Side-chain swaps in a minibinder against an HTH DNA binding domain protein

The target is an HTH DNA binding domain protein.

Target sequence: MTELTYYADIADTLDHIGLIVREYRRGRRLSLRAAADECGVSATSLIRIESGEQSPTVGAVISLLRWMDGGAS

Starting minibinder sequence: SNEIKRLERIIKKLKKIKTKTQKRIKIIEKEIKKADDDDKKDLKELKEILETLDRILENLIKFHEEELKKLKAAQ

Structure prediction before any mutation:
């Protein structure tokens, strides 16, 4: 029961990931292609994630968070 | 200016997301205390994801607040 509530809360938080990614990318002055190369998500997926047109997979979320937390590491 | 208003709007949005994220972390911390071993592992992984997001949000807010301060000082 509580697990479904947690998933709903996580989905709501992650719906904002497009804004967060865009602001991080722009703060670093990276093109979408350069950002995609750094984070290991395709440029097409990154465009759609930033626009809110596509919800990222769990793998993509992890890749984006690691990228934004640790930079290009 | 338009740039100052844009930054203020973005900072406000990021702070709302950060507050929501912190509330979810607190809820998960309470659920970890009640959970059995299998559920604890899953909840701890979820907590780590949210804590990573919270750090990213904190850094973005600080960055944008510094940019806003520079723009206001330049006027």
């Amino acid at each position: 029961m509580t697990e479904l509530t947690y998933y709903a809360d996580i989905a709501d938080t992650l719906d904002h990931i497009g804004l967060i990614v865009r602001e991080y990318r722009r703060g670093r002055r990276l093109s979408l292609r350069a950002a995609a190369d750094e984070c290991g998500v395709s440029a097409t997926s990154l465009i759609r994630i930033e626009s809110g047109e596509q919800s990222p997979t769990v793998g993509a979320v992890i890749s984006l968070l690691r990228w934004m937390d640790g930079g290009a590491s | 200016s338009n740039e100052i208003k844009r930054l203020e709007r973005i900072i406000k949005k990021l702070k709302k997301i950060k507050t929501k994220t912190q509330k979810r972390i607190k809820i998960i911390e309470k659920e970890i205390k009640k959970a059995d071993d299998d559920d604890k592992k899953d909840l701890k992984e979820l907590k780590e994801i949210l804590e990573t997001l919270d750090r990213i949000l904190e850094n973005l807010i600080k960055f944008h607040e510094e940019e806003l301060k520079k723009l206001k000082a330049a006027q």

All structures and binding effects described here are computed, and none has been measured in an experiment.

The first mutant, K20Q, leaves predicted binding essentially unchanged. Lys20, in the binder's first helix, rests against the target's Asp12 and forms a salt bridge with it. Neutral glutamine gives up that pairing and only grazes the target's His16, so the bridge appears dispensable. The starting design remains the current lead.

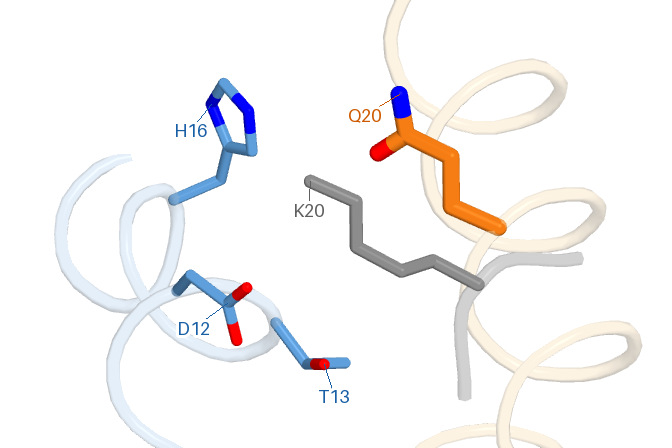
K20Q near the target's Asp12, Thr13 and His16, with the old side chain in gray, the new one in orange and target residues in blue. In every panel, a dashed line is a polar contact in that particular model; the text goes by what most predictions agree on, which may be fewer bonds.

Combining R55E and F63Y, both in the second helix, is predicted to impair binding severely. Arg55 forms a salt bridge with the target's Asp69, whereas glutamate puts a negative charge beside that acid. Tyr63 lies against the target's Gly27 just as Phe63 does, and the binder's Leu60 gains contact with the target's Glu23. Trading attraction for repulsion is the likeliest cause, although the two swaps are not tested separately. Neither is kept.

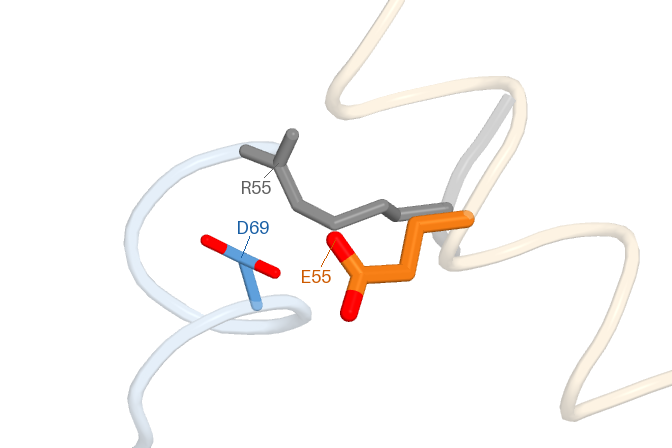
R55E beside the target's Asp69.

With E31K, in the first helix, predicted binding is stronger. Glu31 has no lasting contact with the target, but lysine forms a salt bridge with the target's Asp9, which loses its bridge to the binder's Arg24. The binder's Lys20 also comes against the target's Thr13, and its His64 against the target's Glu23. Since Asp9 exchanges one partner for another, the benefit may come partly from removing a negative charge near this acidic patch. This mutant becomes the current lead.

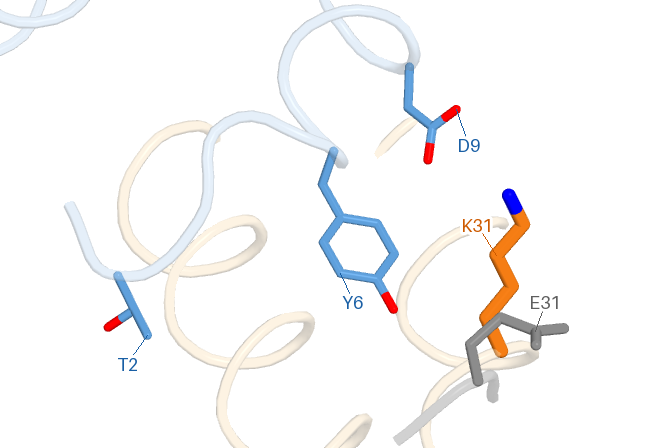
E31K with the target's Thr2, Tyr6 and Asp9.

Adding R24L and I28T, also in the first helix, brings a predicted gain. Arg24 touches the target's Asp9 and Ile10 and hydrogen bonds to the Asp9 backbone. Leucine loses that bond but keeps both neighbors and reaches the target's Tyr6. Where Ile28 has no stable contact, threonine hydrogen bonds to the same tyrosine. The binder's Ile27 and Lys31 also settle against Tyr6, while its Lys20 leaves the target's Thr13.

A plausible reading is that the pair builds a better seat for the tyrosine, with nonpolar surface for its ring and a polar partner alongside. The credit cannot be divided between the swaps, and both join E31K in the current lead.

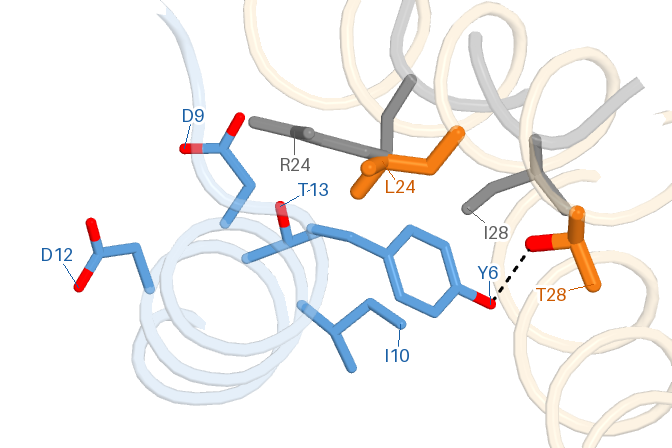
R24L and I28T with the target's Tyr6, Asp9, Ile10, Asp12 and Thr13.

Tried on this new background, K20Q makes no appreciable difference to predicted binding. The binder's Lys20 now leans on the target's Asp9 and forms a salt bridge with it, while glutamine only brushes Asp9 and Thr13. The acidic partner differs from that in the starting design, yet the bridge again seems expendable. The current lead keeps lysine.

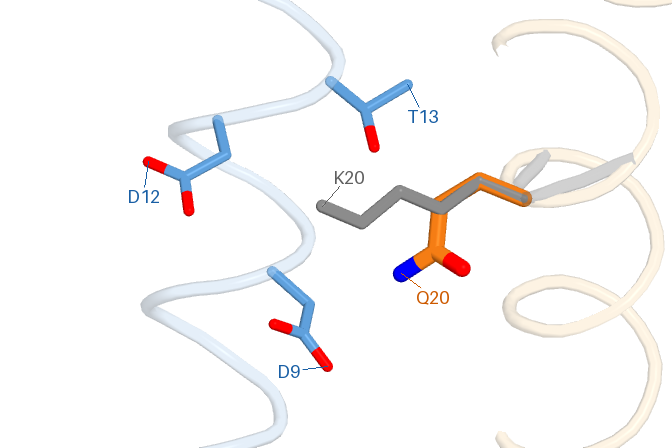
K20Q near the target's Asp9, Asp12 and Thr13.

The R55K mutant is expected to bind about as well as the current lead. Lysine preserves the salt bridge that arginine makes with the target's Asp69 and also lies against that residue. Together with the earlier glutamate mutant, this suggests that positive charge matters more here than the shape of the group carrying it. Arg55 stays.

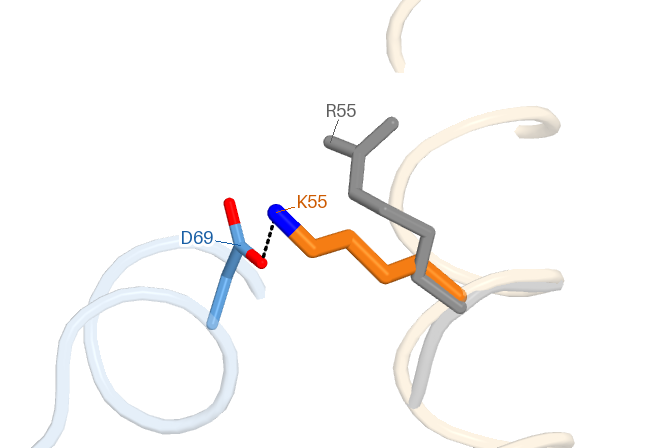
R55K beside the target's Asp69.

Predicted binding holds level with L53Y, in the second helix. In the current lead, Leu53 touches the target's Leu65. Tyrosine instead meets the target's Thr13, Leu14, Ile17 and Ile20 and hydrogen bonds to the Thr13 backbone, and the binder's Leu24 also reaches Thr13. There is evidently room for a ring in the model, but the contacts do not explain why broader coverage brings no advantage. The swap is not adopted.

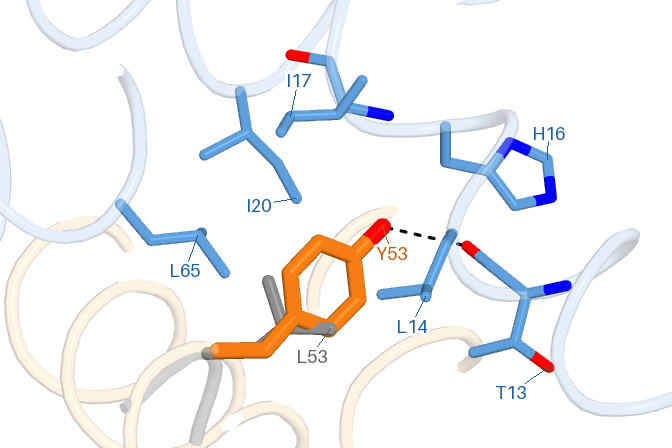
L53Y among the target's Thr13, Leu14, His16, Ile17, Ile20 and Leu65.

I10T, early in the binder's first helix, is predicted to be neutral for binding. Isoleucine and threonine both sit against the target's Glu23. Both branch close to the backbone, so the smaller, more polar residue may supply enough of the same shape. The current lead retains isoleucine.

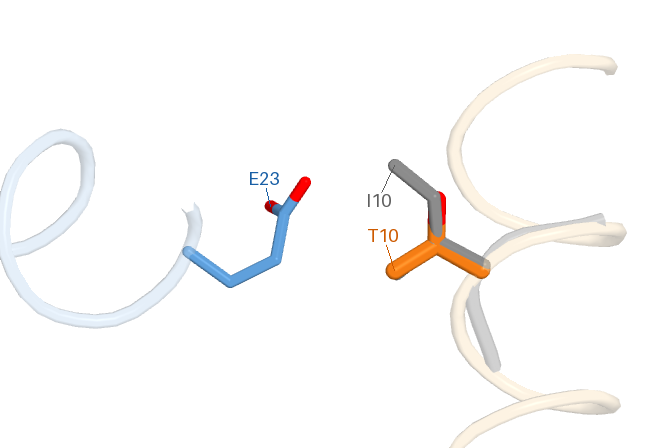
I10T beside the target's Glu23.

Pairing K20Q with E29K yields neither a predicted gain nor a loss. Gln20 again gives up the salt bridge to the target's Asp9 for a faint touch on Asp9 and Thr13. Position 29, in the first helix, makes no sustained contact as either glutamate or lysine. This is the same charge reversal as E31K, but here the lysine finds no partner, which suggests that placement matters. Both swaps are set aside.

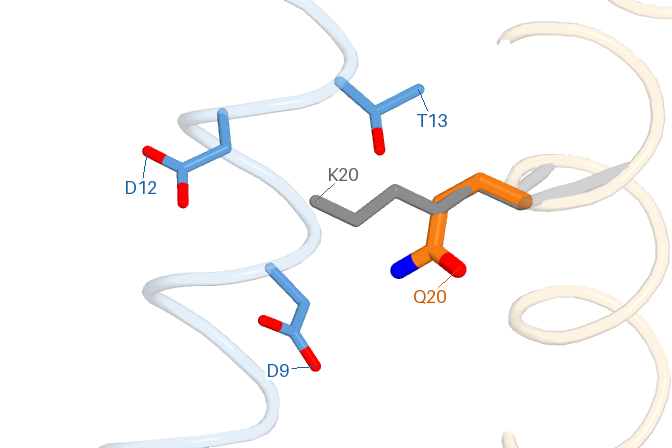
K20Q with the target's Asp9, Asp12 and Thr13.

When K20Q is combined with K23R, predicted binding stays about the same. Glutamine once more loses the bridge to the target's Asp9 and skims Asp9 and Thr13. The binder's Lys23 has no regular partner, and arginine only just reaches the target's Met1, probably too fleetingly to matter. The current lead is unchanged.

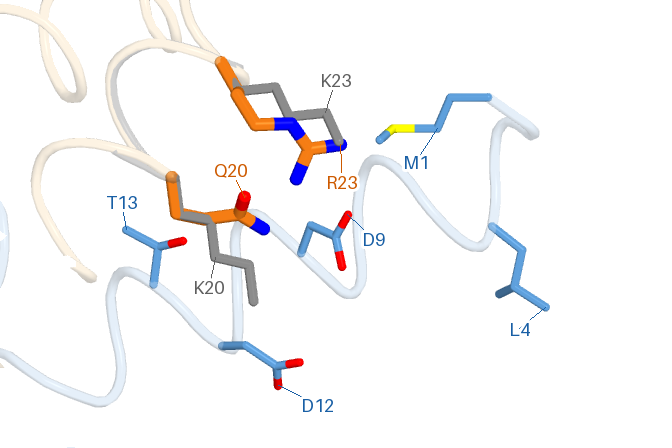
K20Q and K23R with the target's Met1, Leu4, Asp9, Asp12 and Thr13.

K20R has little predicted effect on binding. Arginine retains the positive charge but replaces lysine's salt bridge to the target's Asp9 with a hydrogen bond to the target's Thr13. Lysine, glutamine and arginine thus fare alike despite different contacts, implying that position 20 accepts a range of long polar side chains. Lys20 remains.

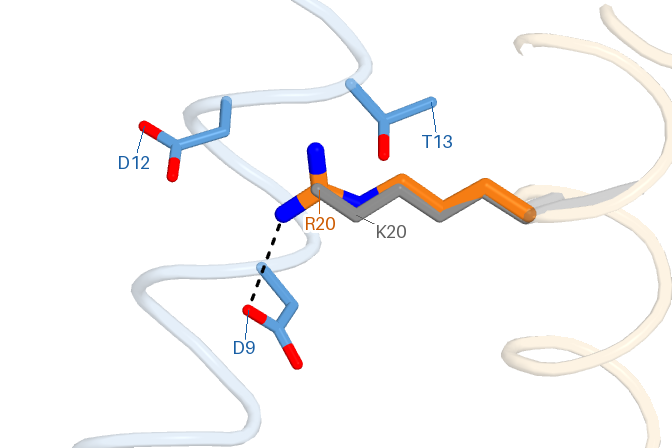
K20R near the target's Asp9, Asp12 and Thr13.

For R6Y, near the start of the first helix, predicted binding is on a par with the current lead. The binder's Arg6 lies close to the target's Arg26, bringing positive charges together. Tyrosine removes that pairing and hydrogen bonds to the target's Glu23. Both changes look helpful, but they may count for little at the rim of the interface, where water can screen charges and compete for hydrogen bonds. The swap is dropped.

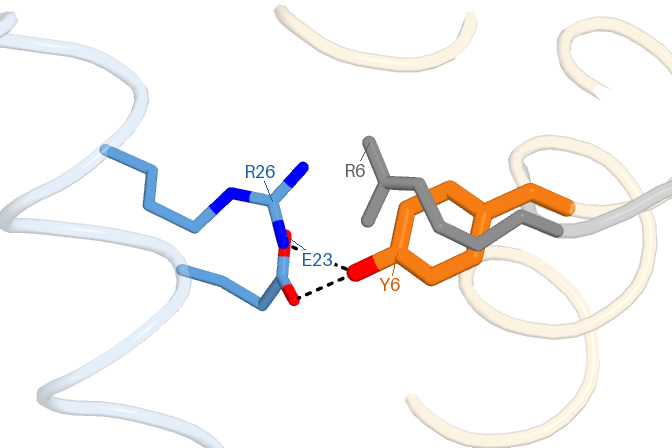
R6Y with the target's Glu23 and Arg26.

The mutant carrying K23R and H64K is expected to be neither a stronger nor a weaker binder. Binder position 23 has no persistent contact with either side chain. In the second helix, His64 touches the target's Glu23 and hydrogen bonds to it. Lysine keeps the contact, forms a salt bridge and hydrogen bonds to the Glu23 backbone. Either residue seems an adequate partner for this acid, and neither swap is carried forward.

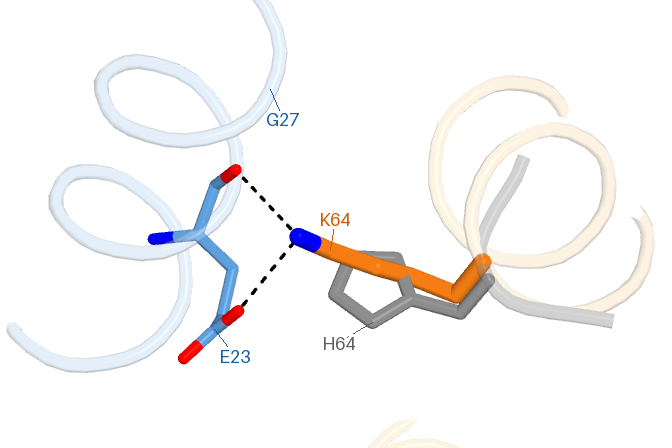
H64K with the target's Glu23 and Gly27.

I27W leaves predicted binding much where it is. The binder's Ile27 rests against the target's Tyr6, and tryptophan maintains that contact while extending to the target's Met1. Chain ends are often mobile, which could explain why the added reach earns nothing. Isoleucine stays in the current lead.

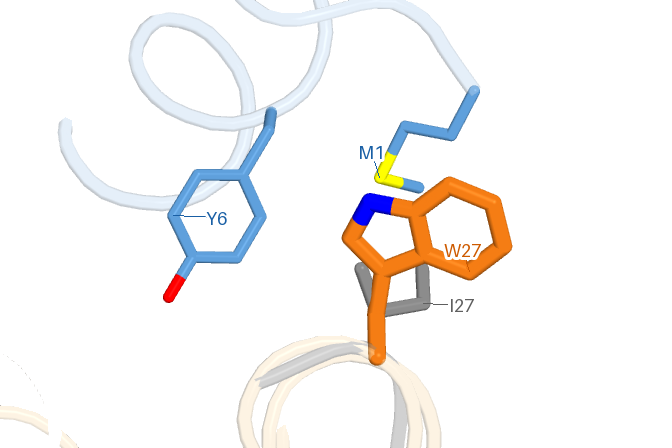
I27W with the target's Met1 and Tyr6.

Together, K47L and K69A produce no real shift in predicted binding. Both lysines belong to the binder's second helix, and neither they nor their replacements stay in contact with the target. Removing these charges presumably leaves the interface undisturbed. The lysines are retained.

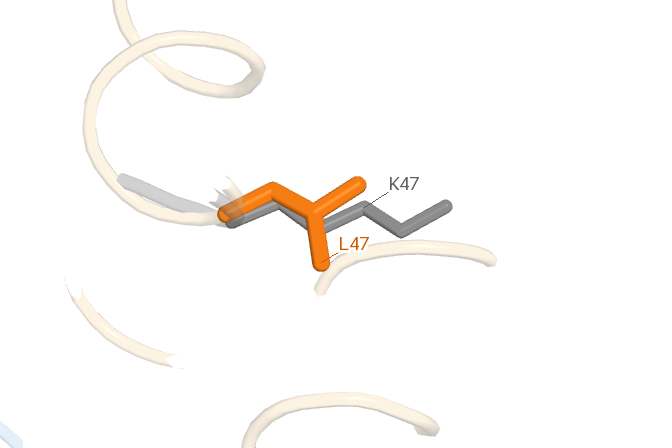
K47L, with no target residue close enough to be drawn.

With R6K and L46Y, predicted binding is comparable to that of the current lead. Lysine at binder position 6 avoids the close approach to the target's Arg26 but finds no partner. In the second helix, Tyr46 covers the target's Tyr7 and Ile10 just as Leu46 does, and the binder's Ile49 gains contact with the target's Leu14. The ring seems to do the same job as leucine, and easing the repulsion again shows no benefit. Neither swap is kept.

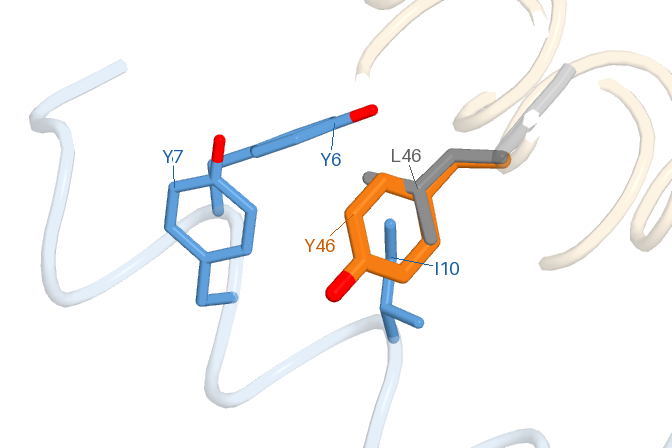
L46Y with the target's Tyr6, Tyr7 and Ile10.

The best design overall carries E31K, R24L and I28T. Its predicted binding is much stronger than that of the starting design, and its interface is modeled with confidence.

Final sequence: SNEIKRLERIIKKLKKIKTKTQKLIKITEKKIKKADDDDKKDLKELKEILETLDRILENLIKFHEEELKKLKAAQ

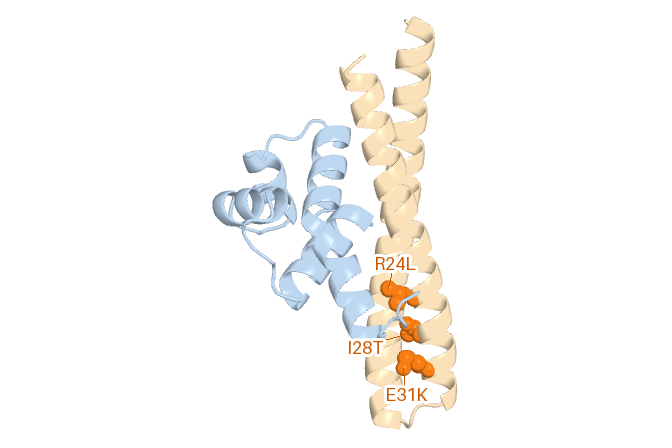
The whole final complex, with the target in pale blue, the binder in pale orange and side chains that differ from the start as orange spheres.

The predictions favor a first helix that cradles the target's Tyr6. That means a nonpolar residue such as leucine at binder position 24 together with a small hydrogen-bonding threonine at 28, supported by isoleucine or tryptophan at 27. Lysine is preferred to glutamate at 31, near the target's Asp9, although in the final model its contact is with Tyr6.

Along the second helix, the modeled interface rests on largely nonpolar side chains. The binder's Leu46 covers the target's Tyr7 and Ile10, and its Ile49 meets the target's Ile62. Binder residues Thr52, Leu53 and Ile56 gather around the target's Leu65, while Leu57 and Leu60 share the target's Ile20, and Phe63 lies over the target's Gly27. Most of these are never varied alone, so their roles are inferred from contacts. The target's acids need complementary partners: arginine or lysine at binder position 55 for Asp69, and histidine or lysine at 64 for Glu23.

The main thing the predictions argue against is an acidic side chain facing the target's acids, at 31 and probably at 55, where the large predicted loss comes from a double swap. Binder positions 6, 10 and 20 tolerate the alternatives tried, while larger rings at 27, 46 and 53 and swaps away from the interface offer no predicted gain.